# Shaping a minibinder against the Brucella ferric uptake regulation protein

The target was the ferric uptake regulation protein of Brucella abortus biovar 1: MNKPYTKPDYEQELRRAGVRITRPRRIILNILNETEDHPDALEIFRRAVEEDDSISLSTVYRTMKLLEERGAIHRHAFAGGPSRFEQASGAHHDHIIDMDSGDVVEFHSDKIEKLQEEIARSLGFEIVHHRLELYCKKLKS

The starting design was a minibinder of 73 residues: QRRVDRVVPTAVVPIESPDEARRVAVREFERLFDAADAIFKASGVKDIDDDDLDGTIAVRGNRVYVRMEGTRQ

A model of the two together, with the target as the first chain:
Amino acid sequence: MNKPYTKPDYEQELRRAGVRITRPRRIILNILNETEDHPDALEIFRRAVEEDDSISLSTVYRTMKLLEERGAIHRHAFAGGPSRFEQASGAHHDHIIDMDSGDVVEFHSDKIEKLQEEIARSLGFEIVHHRLELYCKKLKS
Amino acid sequence: QRRVDRVVPTAVVPIESPDEARRVAVREFERLFDAADAIFKASGVKDIDDDDLDGTIAVRGNRVYVRMEGTRQ
Repeated sequence: MNKPYTKPDYEQELRRAGVRITRPRRIILNILNETEDHPDALEIFRRAVEEDDSISLSTVYRTMKLLEERGAIHRHAFAGGPSRFEQASGAHHDHIIDMDSGDVVEFHSDKIEKLQEEIARSLGFEIVHHRLELYCKKLKS
Repeated sequence: QRRVDRVVPTAVVPIESPDEARRVAVREFERLFDAADAIFKASGVKDIDDDDLDGTIAVRGNRVYVRMEGTRQ
């Protein structure tokens, strides 16, 4: 039986922190709620400006930082690249980074989790949290 | 309100190809934004809203220009 996961209510999280929900911020939050990819701040900005051309990149990035500080989204900073953002979820997943395109593929493997736990325990540790990123190139076939 | 020269971290970063411009611009914007935000927080500025810290990005030739500026109420 899979554990249910509920998407964070971004607007409510910010309101709990005393943050005003301005029209620009609501637009940004809607984009985040609808996205299934891992956009960087500039891509979120590009989408937001299509709805309201007065929105600034700074407003986008600040909103993302506020959400990250509240634990509502995760930031992934890959070497040589900009931060990418994804919704926080209870389901754990790892990332493949396509080194040619920069695309991110999410995956989950019980085998990898089990092996990580075995290694940590054999060294006298318990895993509290982990991240796994595989930098890859696509196979030809 | 005086926006200019209050908090103005800037970067001029060379690029080797136009394909790099977007990646370099976003990375440098993030770095400068975080630096400026830390300065505001350390100085006790309390009324920062969406318009108090703004950034511009320009690409000209083989360089990326990033400028952060802040204003006060």

All structures and binding effects described here were predicted by computation, and none was measured in a laboratory.

The site combined a partly nonpolar surface, formed by target Leu42, Leu57, Tyr61 and Pro82, with charged residues including Asp40, Arg62 and Lys65. The binder laid its first helix across it. Binder Val26, Phe29 and Phe33 supplied nonpolar packing, while Arg22, Glu30, Asp34 and Asp37 made hydrogen bonds or salt bridges. An acidic binder loop reached target Arg20 and Arg25, and the backbone of the binder's second strand hydrogen-bonded to target Ser58.

Each step made one or more substitutions in the current lead, the best binder up to that point.

## The acidic loop and the helix face

In the first step, binder Asp49 was changed to Trp, and predicted binding stayed about the same. This loop position gave up a salt bridge with target Arg20, but now lay against target Arg62 and made a backbone hydrogen bond to Arg25. The gains may simply have offset the loss. The starting design remained the lead.

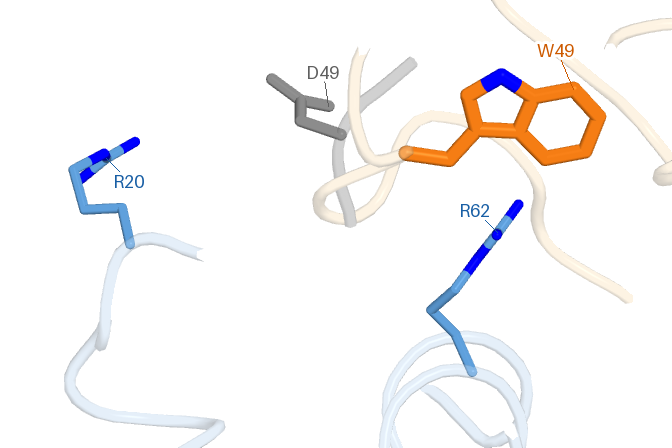
Binder Asp49 to Trp, with the old side chain in gray, the new one in orange, and target Arg20 and Arg62 in blue. Throughout, dashed lines are the polar contacts of just the one model drawn; the text follows the consensus of the predictions, so the two can differ.

Next came Phe29 to Met, Leu53 to Thr and Ile57 to His, which together lowered predicted affinity. Binder Phe29 had rested against target Leu57, Ser58 and Tyr61, while the other two residues sat in the second strand. The variant could not be placed reliably on the target. Losing the ring or making the strand more polar could each have been responsible.

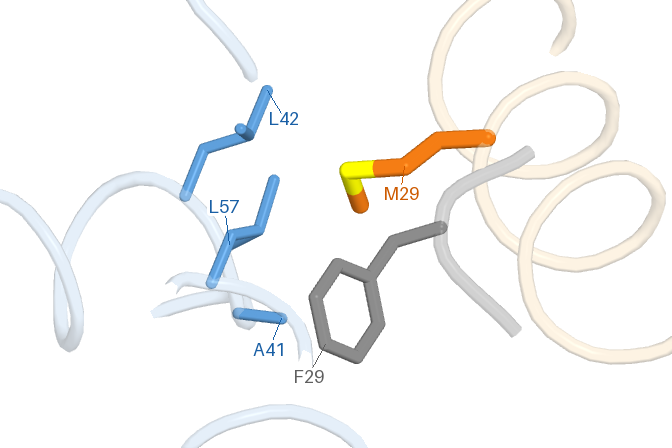
Phe29 to Met near target Ala41, Leu42 and Leu57, with the old binder laid onto the new pose.

Changing Arg23 to Leu left predicted affinity essentially unchanged. Early in the binder helix, the arginine had touched target Gly81 and Pro82, and leucine kept only the proline contact. A positive charge therefore seemed dispensable here, but the substitution was not carried forward.

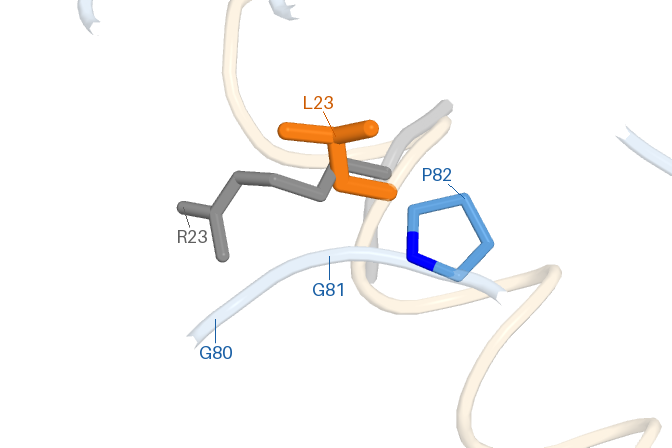
Arg23 to Leu beside target Gly80, Gly81 and Pro82.

## Along the helix, from target Leu42 to Lys65

The single substitution Phe33 to Tyr was predicted to stabilize the complex. Both rings lay against target Ser58, Tyr61, Arg62 and Lys65, and binder Asp37 actually lost its salt bridge with Arg62, so the contacts did not explain the gain. A ring tipped with a hydroxyl may suit these polar surroundings, although no new hydrogen bond appeared. This variant became the current lead.

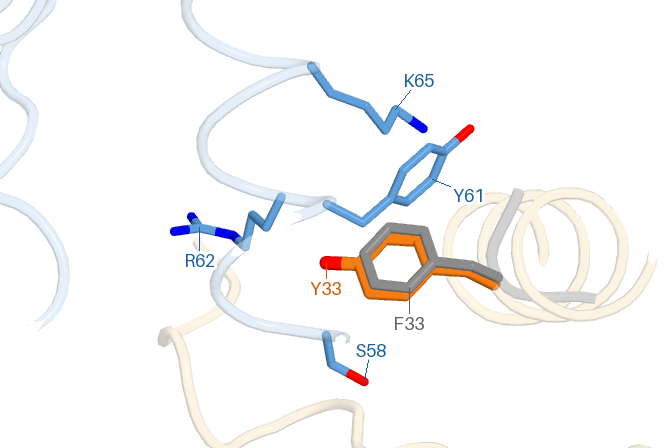
Phe33 to Tyr among target Ser58, Tyr61, Arg62 and Lys65.

With Arg22 to Tyr, Val26 to Ala and Tyr33 to Phe, predicted binding was weaker. Binder Tyr22 offered target Asp40 a hydrogen bond in place of a salt bridge, Ala26 still reached target Leu42 and Pro82, and Phe33 lost touch with target Lys65. Undoing the previous gain probably contributed, though this step could not apportion the cost.

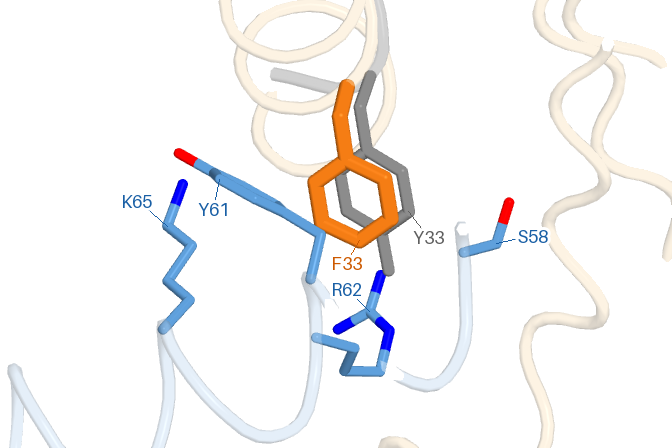
Tyr33 to Phe with target Ser58, Tyr61, Arg62 and Lys65.

The combination of Arg23 to Phe, Tyr33 to His and Asp54 to Thr was predicted to destabilize the complex. Binder Phe23 spread over target Phe78, Gly80, Gly81 and Pro82, and position 54 stayed at the fringe. His33 kept target Tyr61 and Arg62 but lost Ser58 and Lys65. The smaller ring may have cost more than any benefit from the extra packing.

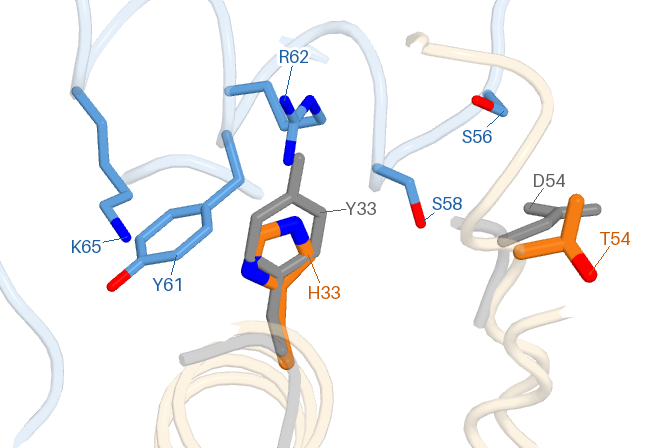
Tyr33 to His and Asp54 to Thr near target Ser56, Ser58, Tyr61, Arg62 and Lys65.

Arg2 to Ala, Val26 to Leu and Asp37 to Leu together made little difference to predicted binding, and the lead stayed as it was. Binder position 2 had no lasting contact in either form. Leu26 added target Asp40 to its neighbors Leu42 and Pro82, whereas Leu37 only grazed target Lys65, where aspartate had formed a salt bridge. These effects were either small or mutually cancelling.

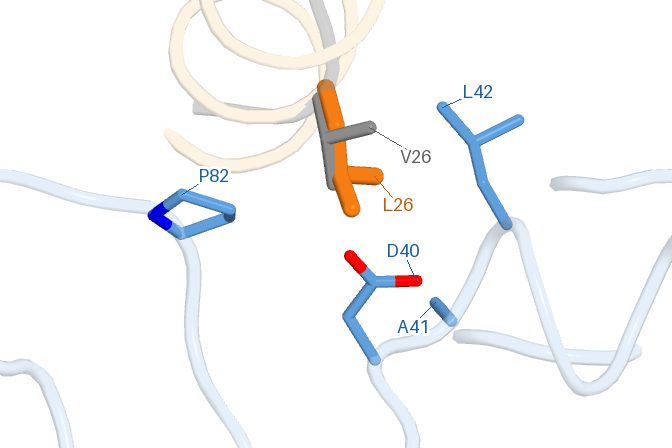
Val26 to Leu beside target Asp40, Ala41, Leu42 and Pro82.

After Arg23 to Lys, Val26 to Tyr and Asp34 to Phe, predicted affinity was lower. No dependable arrangement of the complex emerged, so only the old contacts offered clues. Phenylalanine could not reproduce the hydrogen bond from binder Asp34 to target Tyr61 or its salt bridge with Lys65. Tyrosine may also have been too bulky beside target Leu42 and Pro82.

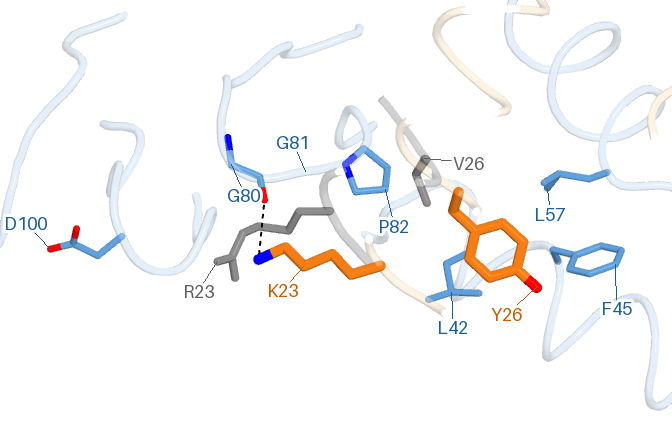
Val26 to Tyr and Arg23 to Lys, with target residues including Leu42, Phe45, Leu57 and Pro82.

Another step combined Val26 to Leu, Tyr33 to Phe and Asp54 to Lys, and predicted binding weakened. Binder Leu26 again reached target Asp40, and Lys54 merely brushed target Ser58. Phe33 lost its contact with that serine, while binder Glu30 lost its hydrogen bond to the backbone of target Ser83. Removal of the tyrosine was again a plausible cause, though not an isolated one.

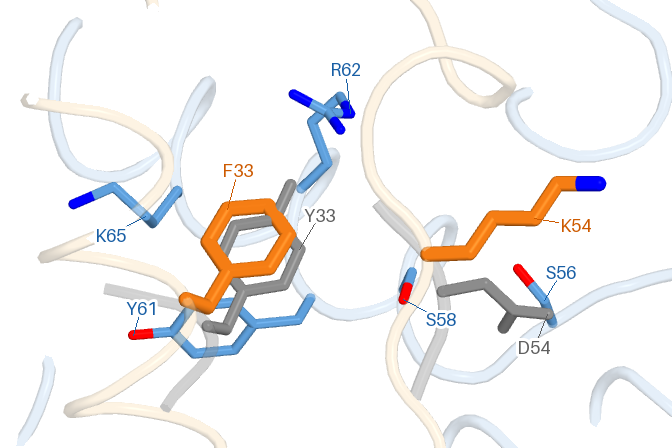
Tyr33 to Phe and Asp54 to Lys near target Ser56, Ser58, Tyr61, Arg62 and Lys65.

On its own, Tyr33 to Ser lowered predicted affinity. The binder no longer had a well-defined position on the target. Serine has a hydroxyl but is too short to span the surface from target Ser58 to Lys65, which suggested that a hydroxyl here was of little use without the ring beneath it.

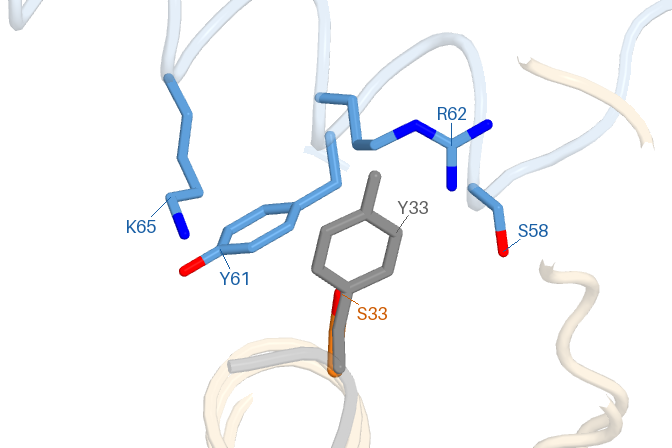
Tyr33 to Ser with target Ser58, Tyr61, Arg62 and Lys65.

Changing Glu30 to Ser was predicted to destabilize the complex. The binder glutamate had hydrogen-bonded to both the side chain and the backbone of target Ser83. Serine bonded to the backbone of target Ala79 instead, and the binder shifted, losing contacts with target Pro82 and the salt bridge to Asp40. New contacts with target Gly102 and Asp103 apparently did not compensate. Glu30 thus seemed to help hold the helix in register.

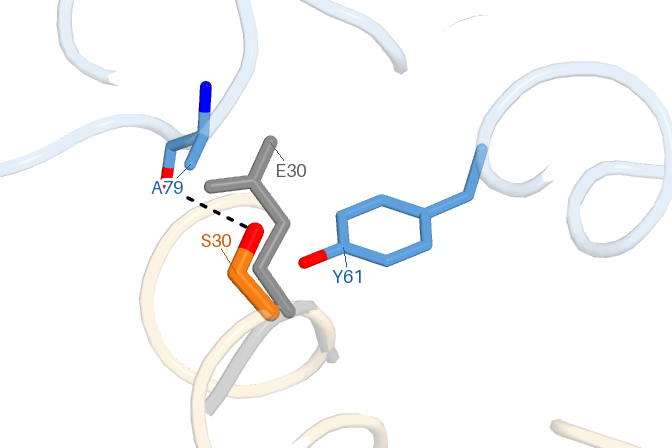
Glu30 to Ser near target Tyr61 and Ala79, with the old binder laid onto the new pose.

When Val26 to Ala was tried alone, predicted binding was stronger, and the variant became the current lead. Alanine kept the contacts with target Leu42 and Pro82, while binder Arg27 replaced Arg23 against that proline. Alanine favors helices more than the beta-branched valine does, which may have helped. The same substitution had earlier been part of a losing trio, showing how a combination can hide a useful change.

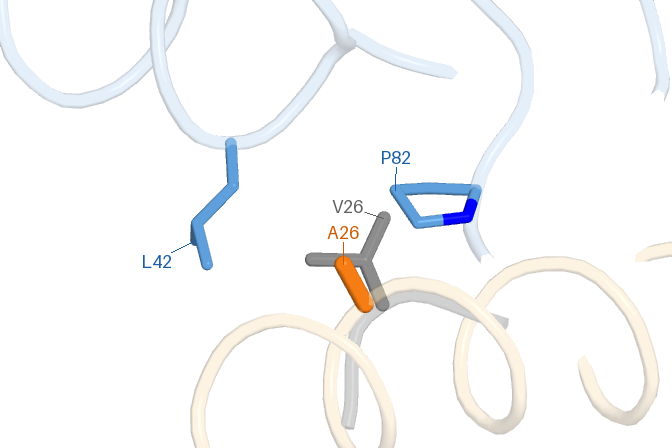
Val26 to Ala beside target Leu42 and Pro82.

## The second strand and the early turns of the helix

With Leu53 to Asp, predicted affinity was far lower. Binder Leu53 had hydrogen-bonded to target Ser58 through its backbone, which aspartate could in principle also do, yet the variant found no convincing placement. Perhaps the leucine side chain supported the strand within the binder's own fold, a role poorly suited to a short, charged residue.

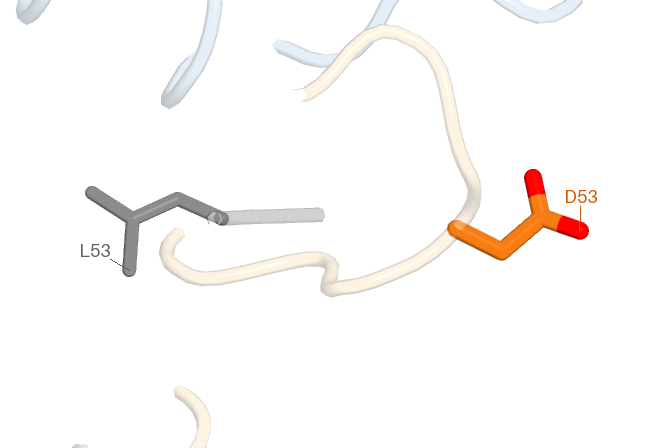
Leu53 to Asp, with the old binder laid onto the new pose and no target residue close enough to be drawn.

Together, Arg23 to Asn, Ala26 to Leu and Asp54 to Lys were predicted to stabilize the complex, and all three entered the current lead. Binder Asn23 settled against target Pro82, and Arg27 took over the hydrogen bond that Arg23 had made to the backbone of target Gly80. Leu26 covered target Asp40 as well as Leu42 and Pro82, while Lys54 stayed marginal. No single substitution could take the credit, especially as Leu26 and Lys54 had appeared earlier in a variant that fell behind.

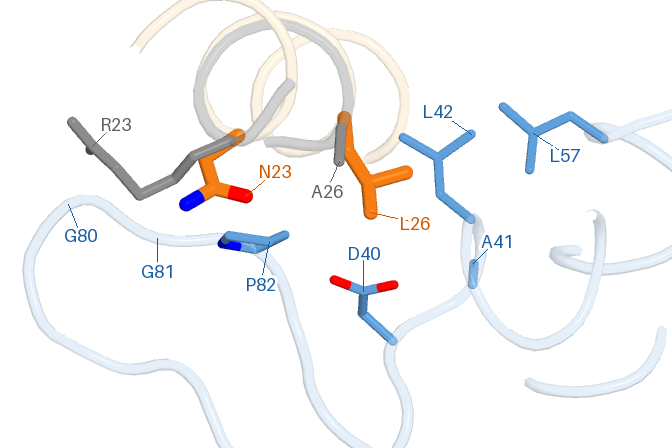
Ala26 to Leu and Arg23 to Asn, with target residues including Asp40, Leu42, Gly80 and Pro82.

Asp19 to Ser, Leu26 to Ala and Glu30 to Asp made predicted binding far weaker. The resulting complex was too uncertain for its contacts to be read. Binder Asp19 had made no persistent contact, and alanine had previously served well at position 26, so suspicion fell on Asp30. It preserved the charge but, being one methylene shorter, may have failed to reach target Ser83.

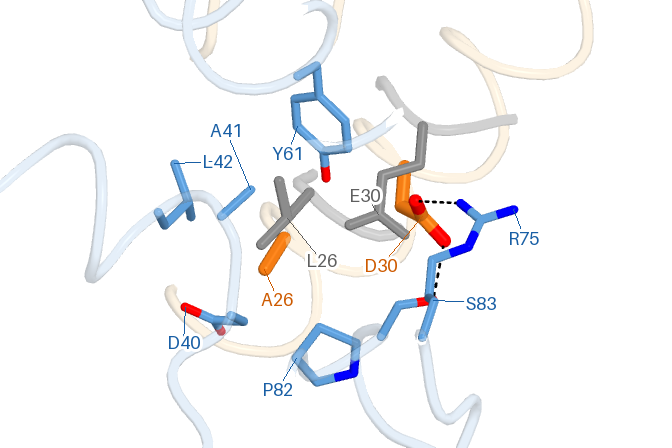
Leu26 to Ala and Glu30 to Asp, with target residues including Leu42, Tyr61, Arg75, Pro82 and Ser83.

## The flank of the helix and the rim at target Asp40

Predicted affinity fell when Leu32 was changed to Asn. Neither side chain made lasting contact with the target, yet binder Phe29 and Leu53 lost their contacts with target Ser58, and Tyr33 parted from target Arg62. The effect was presumably indirect, since asparagine is polar, less comfortable in a helix and liable to disturb the binder's internal packing.

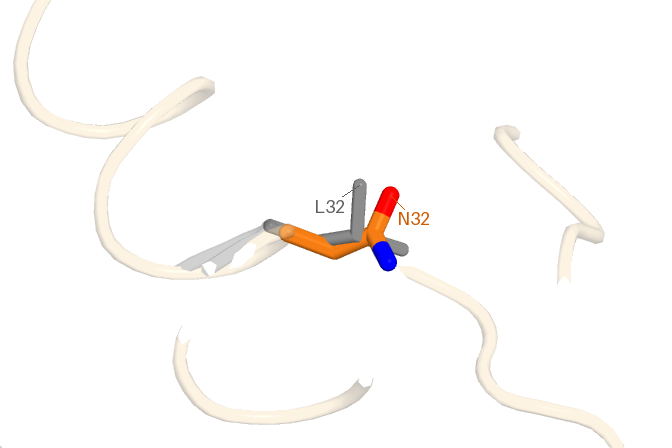
Leu32 to Asn, with no target residue close enough to be drawn.

One helical turn along, Ala36 to Val left predicted binding about level and was not kept. This binder position also stayed clear of the target. Binder Tyr33 lost its contact with target Arg62, and Lys41 its salt bridge with target Glu69, while Arg27 gained target Gly81. Individual contacts could evidently come and go with little net effect.

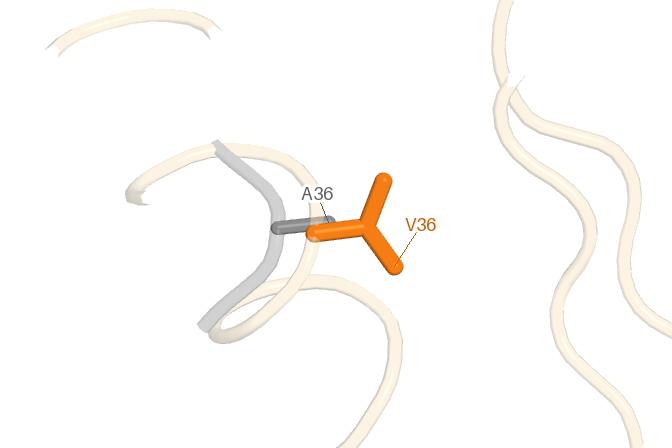
Ala36 to Val, with no target residue near enough to appear.

By itself, Arg22 to Tyr was predicted to destabilize the complex severely. The binder arginine had formed a salt bridge with target Asp40 and leaned on Leu42. Tyrosine hydrogen-bonded to Asp40 and lay against it, as well as against target Leu42 and Arg46. Broader packing was apparently a poor exchange for the charge pairing.

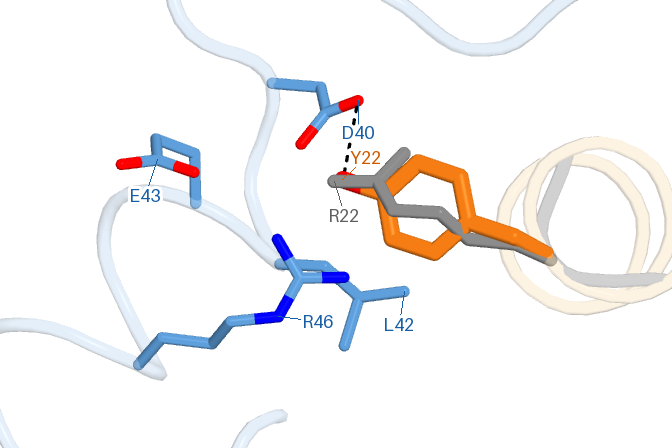
Arg22 to Tyr among target Asp40, Leu42, Glu43 and Arg46.

Combining Arg22 to Tyr with Tyr33 to Phe and Lys54 to Asp gave a much lower predicted affinity. The salt bridge to target Asp40 again became a hydrogen bond. Binder Phe33 kept the tyrosine's neighbors and Asp54 stayed peripheral, but backbone hydrogen bonds from binder Ile48 and Leu53 to target Arg62 and Ser58 disappeared. Given the preceding step, Tyr22 could have accounted for much of the loss.

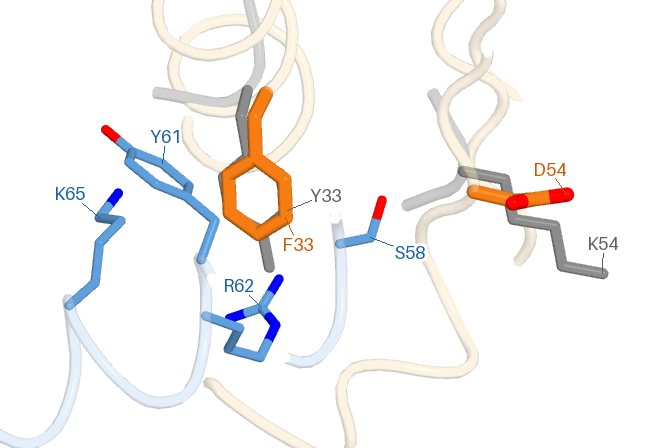
Tyr33 to Phe and Lys54 to Asp near target Ser58, Tyr61, Arg62 and Lys65.

## The interface as a whole

The best design overall carried Arg23 to Asn, Val26 to Leu, Phe33 to Tyr and Asp54 to Lys relative to the start: QRRVDRVVPTAVVPIESPDEARNVALREFERLYDAADAIFKASGVKDIDDDDLKGTIAVRGNRVYVRMEGTRQ

Its predicted binding was far stronger than that of the starting design, although confidence in the modelled interface was only moderate.

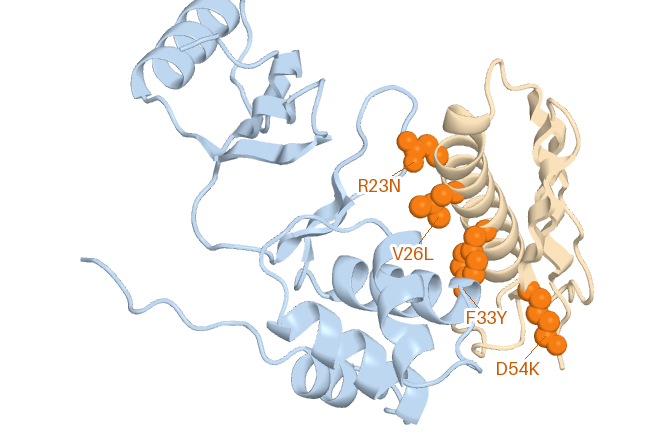
The whole final complex, with the target in pale blue, the binder in pale orange and the side chains that differ from the start as orange spheres.

The predictions favored a helix with an aromatic center held between polar anchors. At binder position 33, tyrosine did best against target Ser58, Tyr61, Arg62 and Lys65. The preferred anchors were arginine at 22, paired with target Asp40, and glutamate at 30, long enough to reach target Ser83. Binder Phe29 and Asp34, both against target Tyr61, also seemed worth keeping, though they were changed only in combinations. Position 26 suited alanine or leucine, depending on its companions, while positions 23 and 54 appeared more permissive.

The predictions argued against shrinking binder residues 30 or 33, or trading the charge at 22 for a ring. They also favored keeping Leu32 and Leu53 nonpolar, probably because those side chains supported the helix and the strand whose backbone met target Ser58.